Engineer: A tryptophan on a strand offers its broad ring at this site on a bacterial endonuclease domain-containing protein.

The target sequence is: MELTNRARELRNNPTDAEAKLWQALSARKVAGARFNRQVKIEPFICDFVARTPKLIVEIDGGQHALQTERDSSRTSHLESKGYRVIRFWNNEVLGHLDGVVAEIERALAELPSPNPSRKREGN

The starting 94-residue minibinder is: SPEDNKPGYLTEAEIDAKLAAIRAKLKAGEEIPEADLEEIFARMSVSHIYRFMRKLKDIIKDLLKTASPEEKAAYTAFFEKSRDLMDVFIALKQ

Computed backbone of the complex, before any changes:
Amino acid sequence: MELTNRARELRNNPTDAEAKLWQALSARKVAGARFNRQVKIEPFICDFVARTPKLIVEIDGGQHALQTERDSSRTSHLESKGYRVIRFWNNEVLGHLDGVVAEIERALAELPSPNPSRKREGN
Amino acid sequence: SPEDNKPGYLTEAEIDAKLAAIRAKLKAGEEIPEADLEEIFARMSVSHIYRFMRKLKDIIKDLLKTASPEEKAAYTAFFEKSRDLMDVFIALKQ
Repeated sequence: MELTNRARELRNNPTDAEAKLWQALSARKVAGARFNRQVKIEPFICDFVARTPKLIVEIDGGQHALQTERDSSRTSHLESKGYRVIRFWNNEVLGHLDGVVAEIERALAELPSPNPSRKREGN
Repeated sequence: SPEDNKPGYLTEAEIDAKLAAIRAKLKAGEEIPEADLEEIFARMSVSHIYRFMRKLKDIIKDLLKTASPEEKAAYTAFFEKSRDLMDVFIALKQ
């Protein structure tokens, strides 16, 4: 019971997860990709965006996690602009960050990279 | 990884089969006993639990598209119970 209450509290406070993931993404630390935070891609504000490879990384909050119509429409809209969207749980970011980073690295490796100025592609 | 392959743990194919069975039961209006969820969670690594819950979220979101108000309440309650169990089992495995 006490552990369940703490987990719910962490799920409902995405600021900690956002800060933790940002520490891992900032300064091109993941595959040399440049991420920005809280990026407006109309009409949405996205958690983390790498504009060059067109990758969006979002952290799923614990509020109304099943707001299905909005999420499906959001993803379709972002994909129509050429972005790939991947999502992670708050507590996944907080407690399994290495797995999150590995999945982001894999997504970046699968995307076309129009030659970022400070990065060379490996094979 | 080695953590994903402990004796008695579900393979990825078995996890997908469990998800398909859950979808079928939810669509049929059948209850899924908490003990069945507990067994599934007990037989997964932390990584597999997170992936299971993401796939379950997608299943629930899809079912909600055509759900009656009664079905919406049932699907939502099931998902919240599953999230609570996820948190418990992740804590137990760390």

How do they meet?

Analyst: All structures and outcomes here are computed, not measured. Binder helix 3 covers that tryptophan, target Trp89, and reaches the target's loop residue Leu66. Binder helix 4 faces target Arg8 and Arg11.

Engineer: The first step makes F79K, R83M and M86R in helix 4. What happens?

Analyst: The predicted effect is negative, and no reliable pose emerges. Binder Phe79 originally rests against target Leu66 and Trp89, where lysine's charge may fit poorly, though any of the three replacements could contribute.

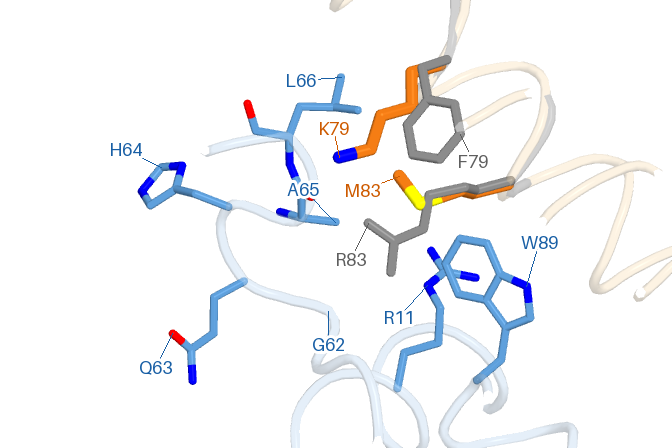
R83M and F79K overlaid on the earlier pose near target Arg11, Leu66 and Trp89, with old side chains gray, new ones orange and target residues blue. Here and below, any dashes link polar atoms that lie close in one sampled model; the text counts only contacts that most of the models share.

Engineer: What about K57Y in helix 3, with R83D?

Analyst: Predicted affinity is essentially unchanged, so the starting design stays. Binder Tyr57 trades a salt bridge with target Asp60 for hydrogen bonds to target Asp71 and the Ala65 backbone. Binder Asp83 removes a positive charge beside target Arg11 but touches only Gln63.

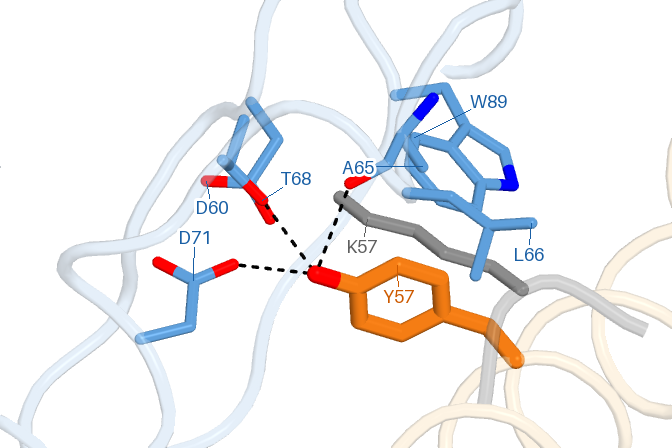
K57Y near target Asp60, Ala65, Asp71 and Trp89.

Engineer: And Y50R with I60F, in helix 3?

Analyst: This pair is predicted to diminish binding, leaving the pose uncertain. Binder Tyr50 lies against target Trp89, Glu92 and His96, and binder Ile60 against target Leu66. Losing the ring or crowding the loop might be responsible.

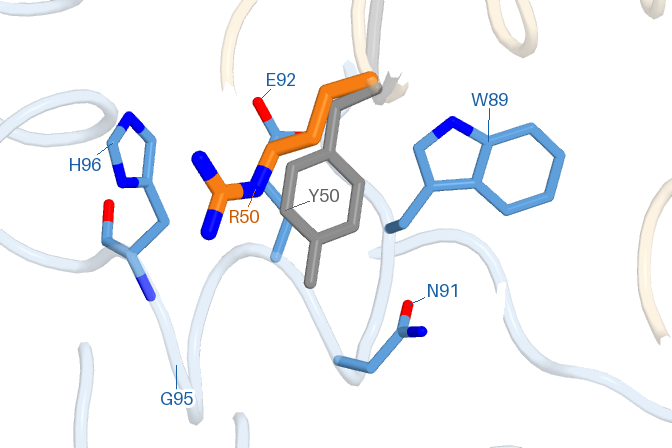
Y50R overlaid on the earlier pose near target Trp89, Glu92 and His96.

Engineer: How does Y50F with R83E fare?

Analyst: Predicted affinity rises, making this the working design. Binder Phe50 keeps the tyrosine's packing. Binder Glu83 replaces repulsion from target Arg11 with a salt bridge and hydrogen-bonds to target Trp89. Glutamate's longer reach than aspartate plausibly helps, but neither replacement is tested alone.

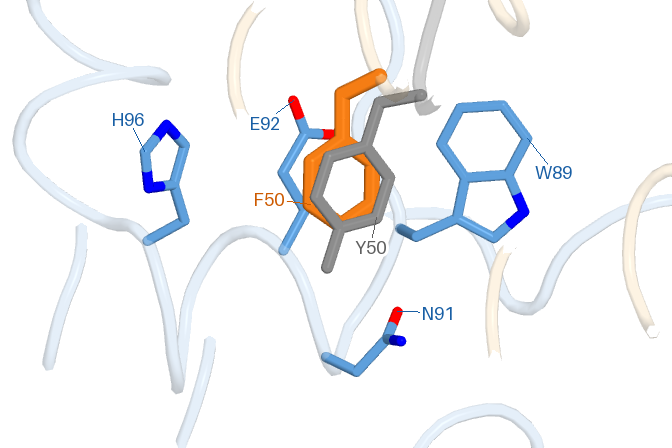
Y50F near target Trp89, Glu92 and His96.

Engineer: What follows from R51N, M53Y and R54S in helix 3?

Analyst: A much weaker binder is expected, with no dependable pose. In the working design, Met53 and Arg54 touch target Trp89, both replaced arginines pair with target Glu103, and Arg54 also pairs with target Glu92. Short, neutral side chains probably sacrifice reach and attraction.

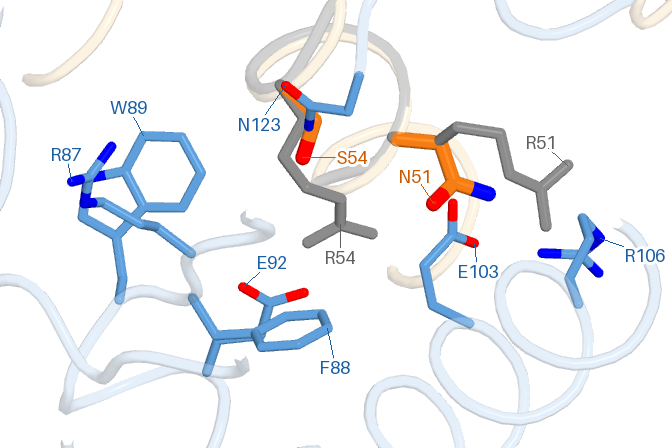
R54S and R51N overlaid on the earlier pose near target Trp89, Glu92 and Glu103.

Engineer: And M53K and I60V, with A91L in helix 4?

Analyst: The predicted effect is strongly positive, and all three carry forward. Binder Ala91 touches target Leu3, whereas the larger leucine lies against target Arg6 and Ala7, perhaps covering that helix better. Binder Lys53 and Val60 still meet target Trp89 and Leu66, respectively. The pose shifts: binder Arg54 pairs with target Asp60, and binder Phe50's backbone hydrogen-bonds to target Trp89. No single replacement can take the credit.

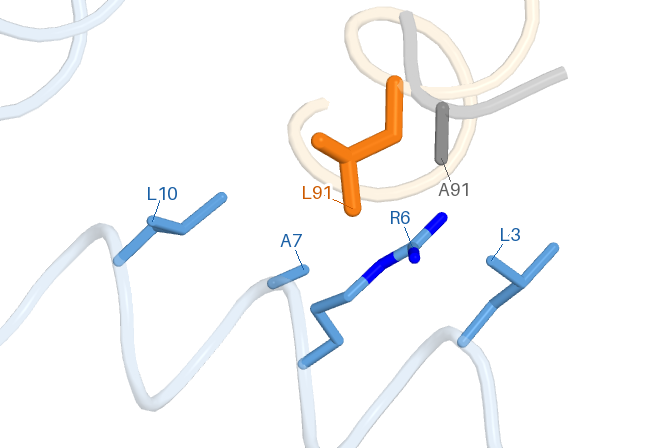
A91L near target Leu3, Arg6 and Ala7.

Engineer: What do D84Q and D87T do in helix 4?

Analyst: Predicted affinity falls sharply, and the pose changes. Both binder aspartates pair with target Arg11, and Asp84 also with target Arg8. Their neutral successors only graze the target, suggesting that these charges anchor the helix.

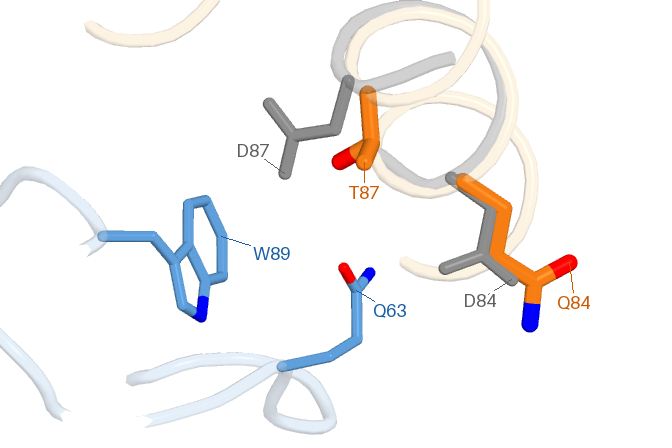
D87T and D84Q near target Gln63 and Trp89, with the old binder overlaid on the new pose.

Engineer: How about K61L and L64V in helix 3, with D87N?

Analyst: They are predicted to diminish binding greatly. Binder Leu61 loses lysine's salt bridge to target Asp71, and binder Val64 loses touch with target Leu66. Binder Asn87, similar to aspartate in shape but uncharged, holds neither target Arg11 nor Asn91.

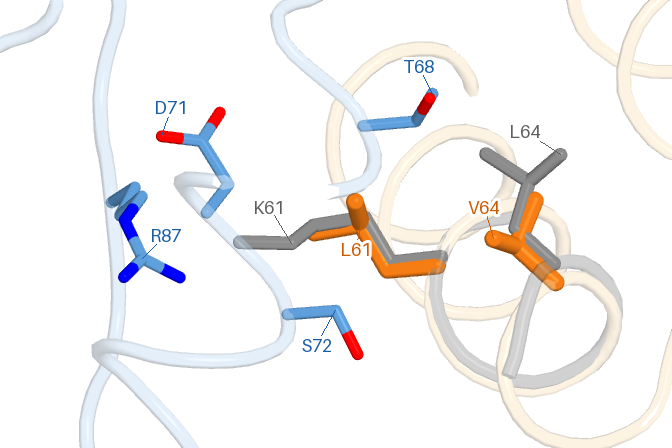
K61L and L64V near target Thr68 and Asp71, with the old binder overlaid on the new pose.

Engineer: And S47P in helix 3, with F79Y?

Analyst: The predicted effect is strongly negative. Binder Pro47 loses serine's hydrogen bond to target His96 and may distort the helix. Binder Tyr79 still meets target Leu66, but its hydroxyl may suit that greasy spot poorly.

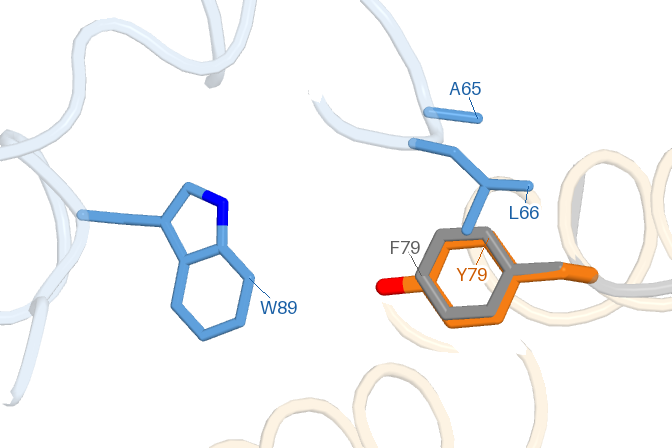
F79Y near target Ala65, Leu66 and Trp89, with the old binder overlaid on the new pose.

Engineer: What comes of K53Q with K57Q?

Analyst: This is expected to be a far weaker binder. Its Gln53 only brushes target Trp89, while its Gln57 stays against that ring but loses the salt bridge to target Asp60. Lysine's long stem and charged tip may both matter.

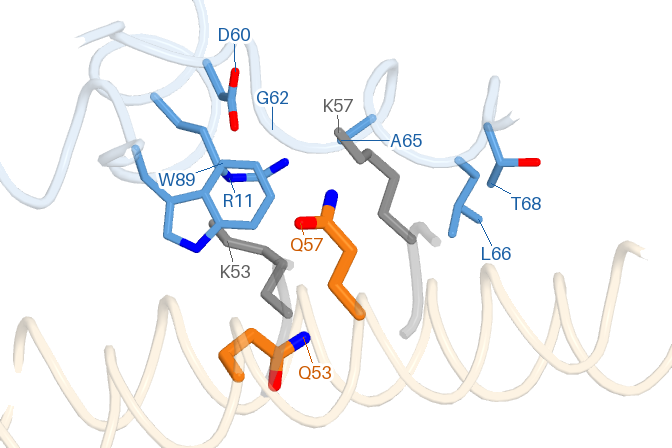
K57Q and K53Q near target Asp60 and Trp89.

Engineer: And V46I with K53P, both in helix 3?

Analyst: Predicted affinity falls steeply, and the binder cannot be placed reliably. Its Val46 touches target His96 beforehand, and isoleucine is a modest change. The likelier cause is proline disrupting the helix where it meets target Trp89.

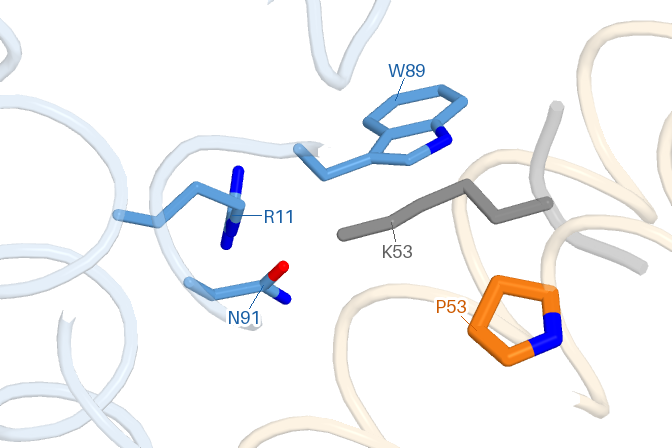
K53P near target Arg11, Trp89 and Asn91.

Engineer: What about E3N in a loop, with F50L and F79M?

Analyst: A much weaker binder is expected, without a trustworthy pose. Binder Glu3 has no lasting target contact, so suspicion falls on the two lost rings, which lie against target Trp89 and Leu66 in the working design.

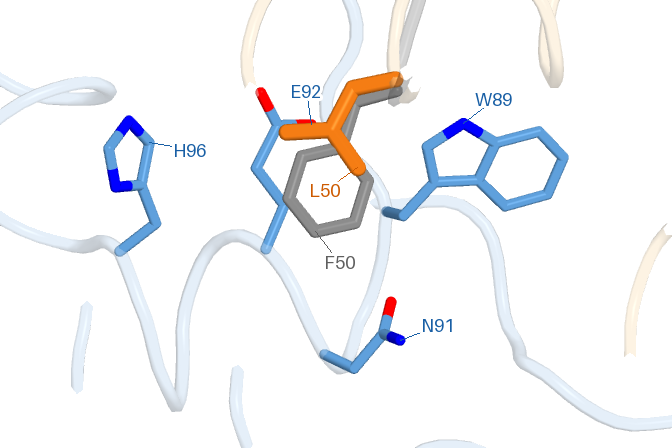
F50L overlaid on the earlier pose near target Trp89, Asn91 and Glu92.

Engineer: And K6R in a loop, with E38K in helix 2?

Analyst: These are predicted to boost binding, and both join the working design. Neither position steadily touches the target before or after. At target His96, binder Phe50 gains packing while binder Ser47 loses its hydrogen bond. The contacts do not explain the gain.

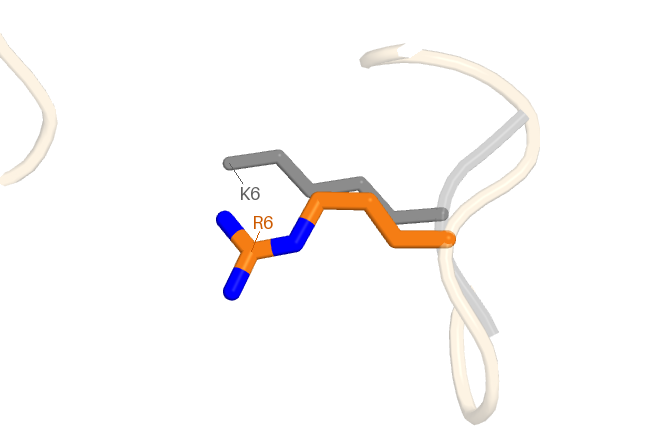
K6R, with no target residue close enough to draw.

Engineer: How does V46H with E83W fare?

Analyst: The predicted effect is large and negative. Binder His46 still meets target His96. Binder Trp83 lies against target Arg11, Ala65 and Trp89 but forfeits the salt bridge, so bulk may be a poor substitute for charge.

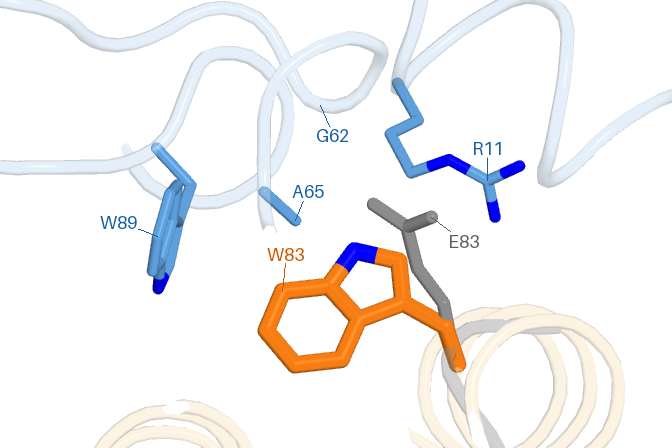
E83W near target Arg11, Ala65 and Trp89.

Engineer: What do K53Q and K57Q do in this working design?

Analyst: Again, predicted affinity falls sharply. Binder Gln53 keeps touching target Trp89, but binder Gln57 leaves it to hydrogen-bond with the target backbone at Gly62, Gln63 and Ala65. Binder Phe50 also loses the tryptophan, which may outweigh those new bonds.

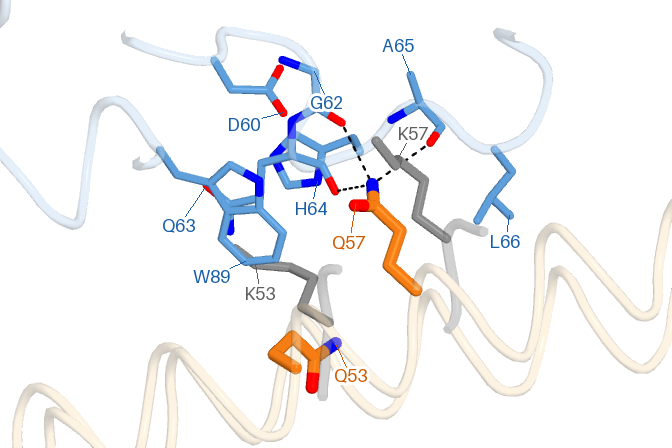
K57Q and K53Q near target Gly62, Gln63, Ala65 and Trp89.

Engineer: And F50W, R54Y and K61H?

Analyst: Together they are predicted to diminish binding severely. Binder Trp50 keeps its neighbors but loses the backbone hydrogen bond to target Trp89. Binder Tyr54 offers target Asp60 a hydrogen bond instead of a salt bridge, and binder His61 now only skims target Leu66 and Thr68. Each loss could contribute.

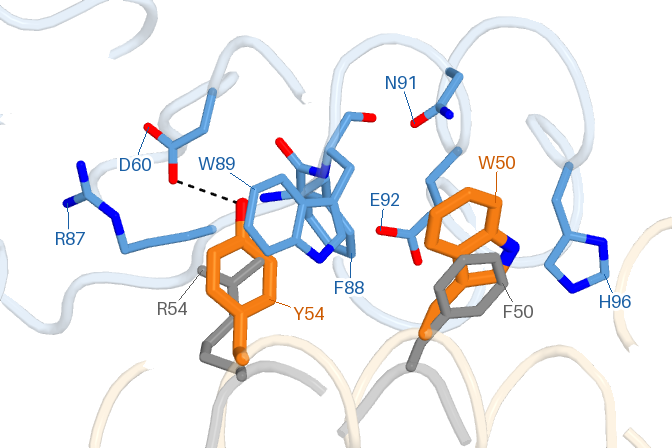
R54Y and F50W near target Asp60, Arg87 and Trp89.

Engineer: What about V46I with K57R?

Analyst: The predicted effect is negative. Binder Ile46 retains target His96, while binder Arg57 keeps target Trp89 and adds a salt bridge to target Asp60. These contacts leave the decline unexplained.

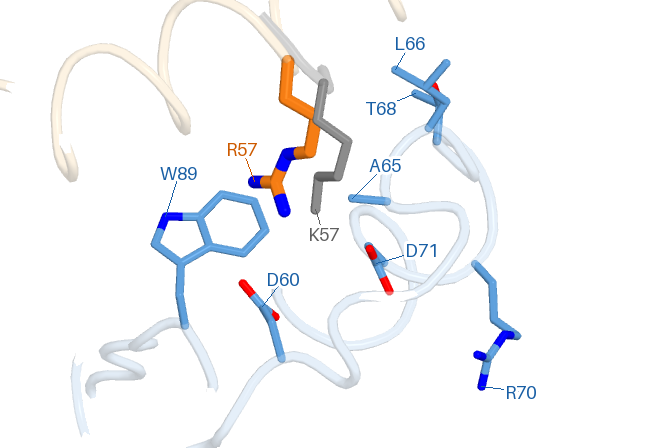
K57R near target Asp60, Ala65 and Trp89.

Engineer: Which design comes out best overall?

Analyst: The one carrying K6R, E38K, Y50F, M53K, I60V, R83E and A91L. It is expected to be a far stronger binder than the start, and its interface is predicted with confidence.

Its sequence is: SPEDNRPGYLTEAEIDAKLAAIRAKLKAGEEIPEADLKEIFARMSVSHIFRFKRKLKDIVKDLLKTASPEEKAAYTAFFEKSEDLMDVFILLKQ

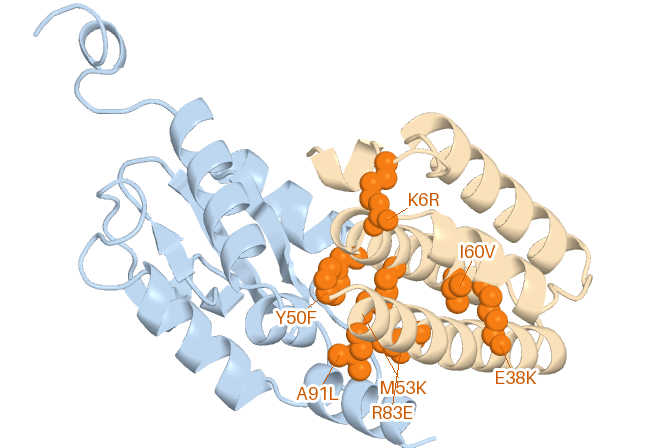
The final complex, with the target pale blue, the binder pale orange and side chains that differ from the start as orange spheres.

Engineer: What does this target want from a binder?

Analyst: Because replacements come in groups, individual preferences are inferences. On helix 3, the predictions favor surrounding target Trp89 with a phenyl ring at 50 and long, positive side chains: Lys53, Lys57 and Arg54, which pairs with target Asp60. Binder Val60, Lys61 and Phe79 supply hydrocarbon surface for target Leu66.

On helix 4, they favor acidic Glu83, Asp84 and Asp87 facing target Arg8 and Arg11, then hydrophobic Val88, Leu91 and Leu92 around target Leu3. They disfavor neutralizing either charged cluster, putting proline in helix 3, or giving up the phenyl rings at binder positions 50 and 79.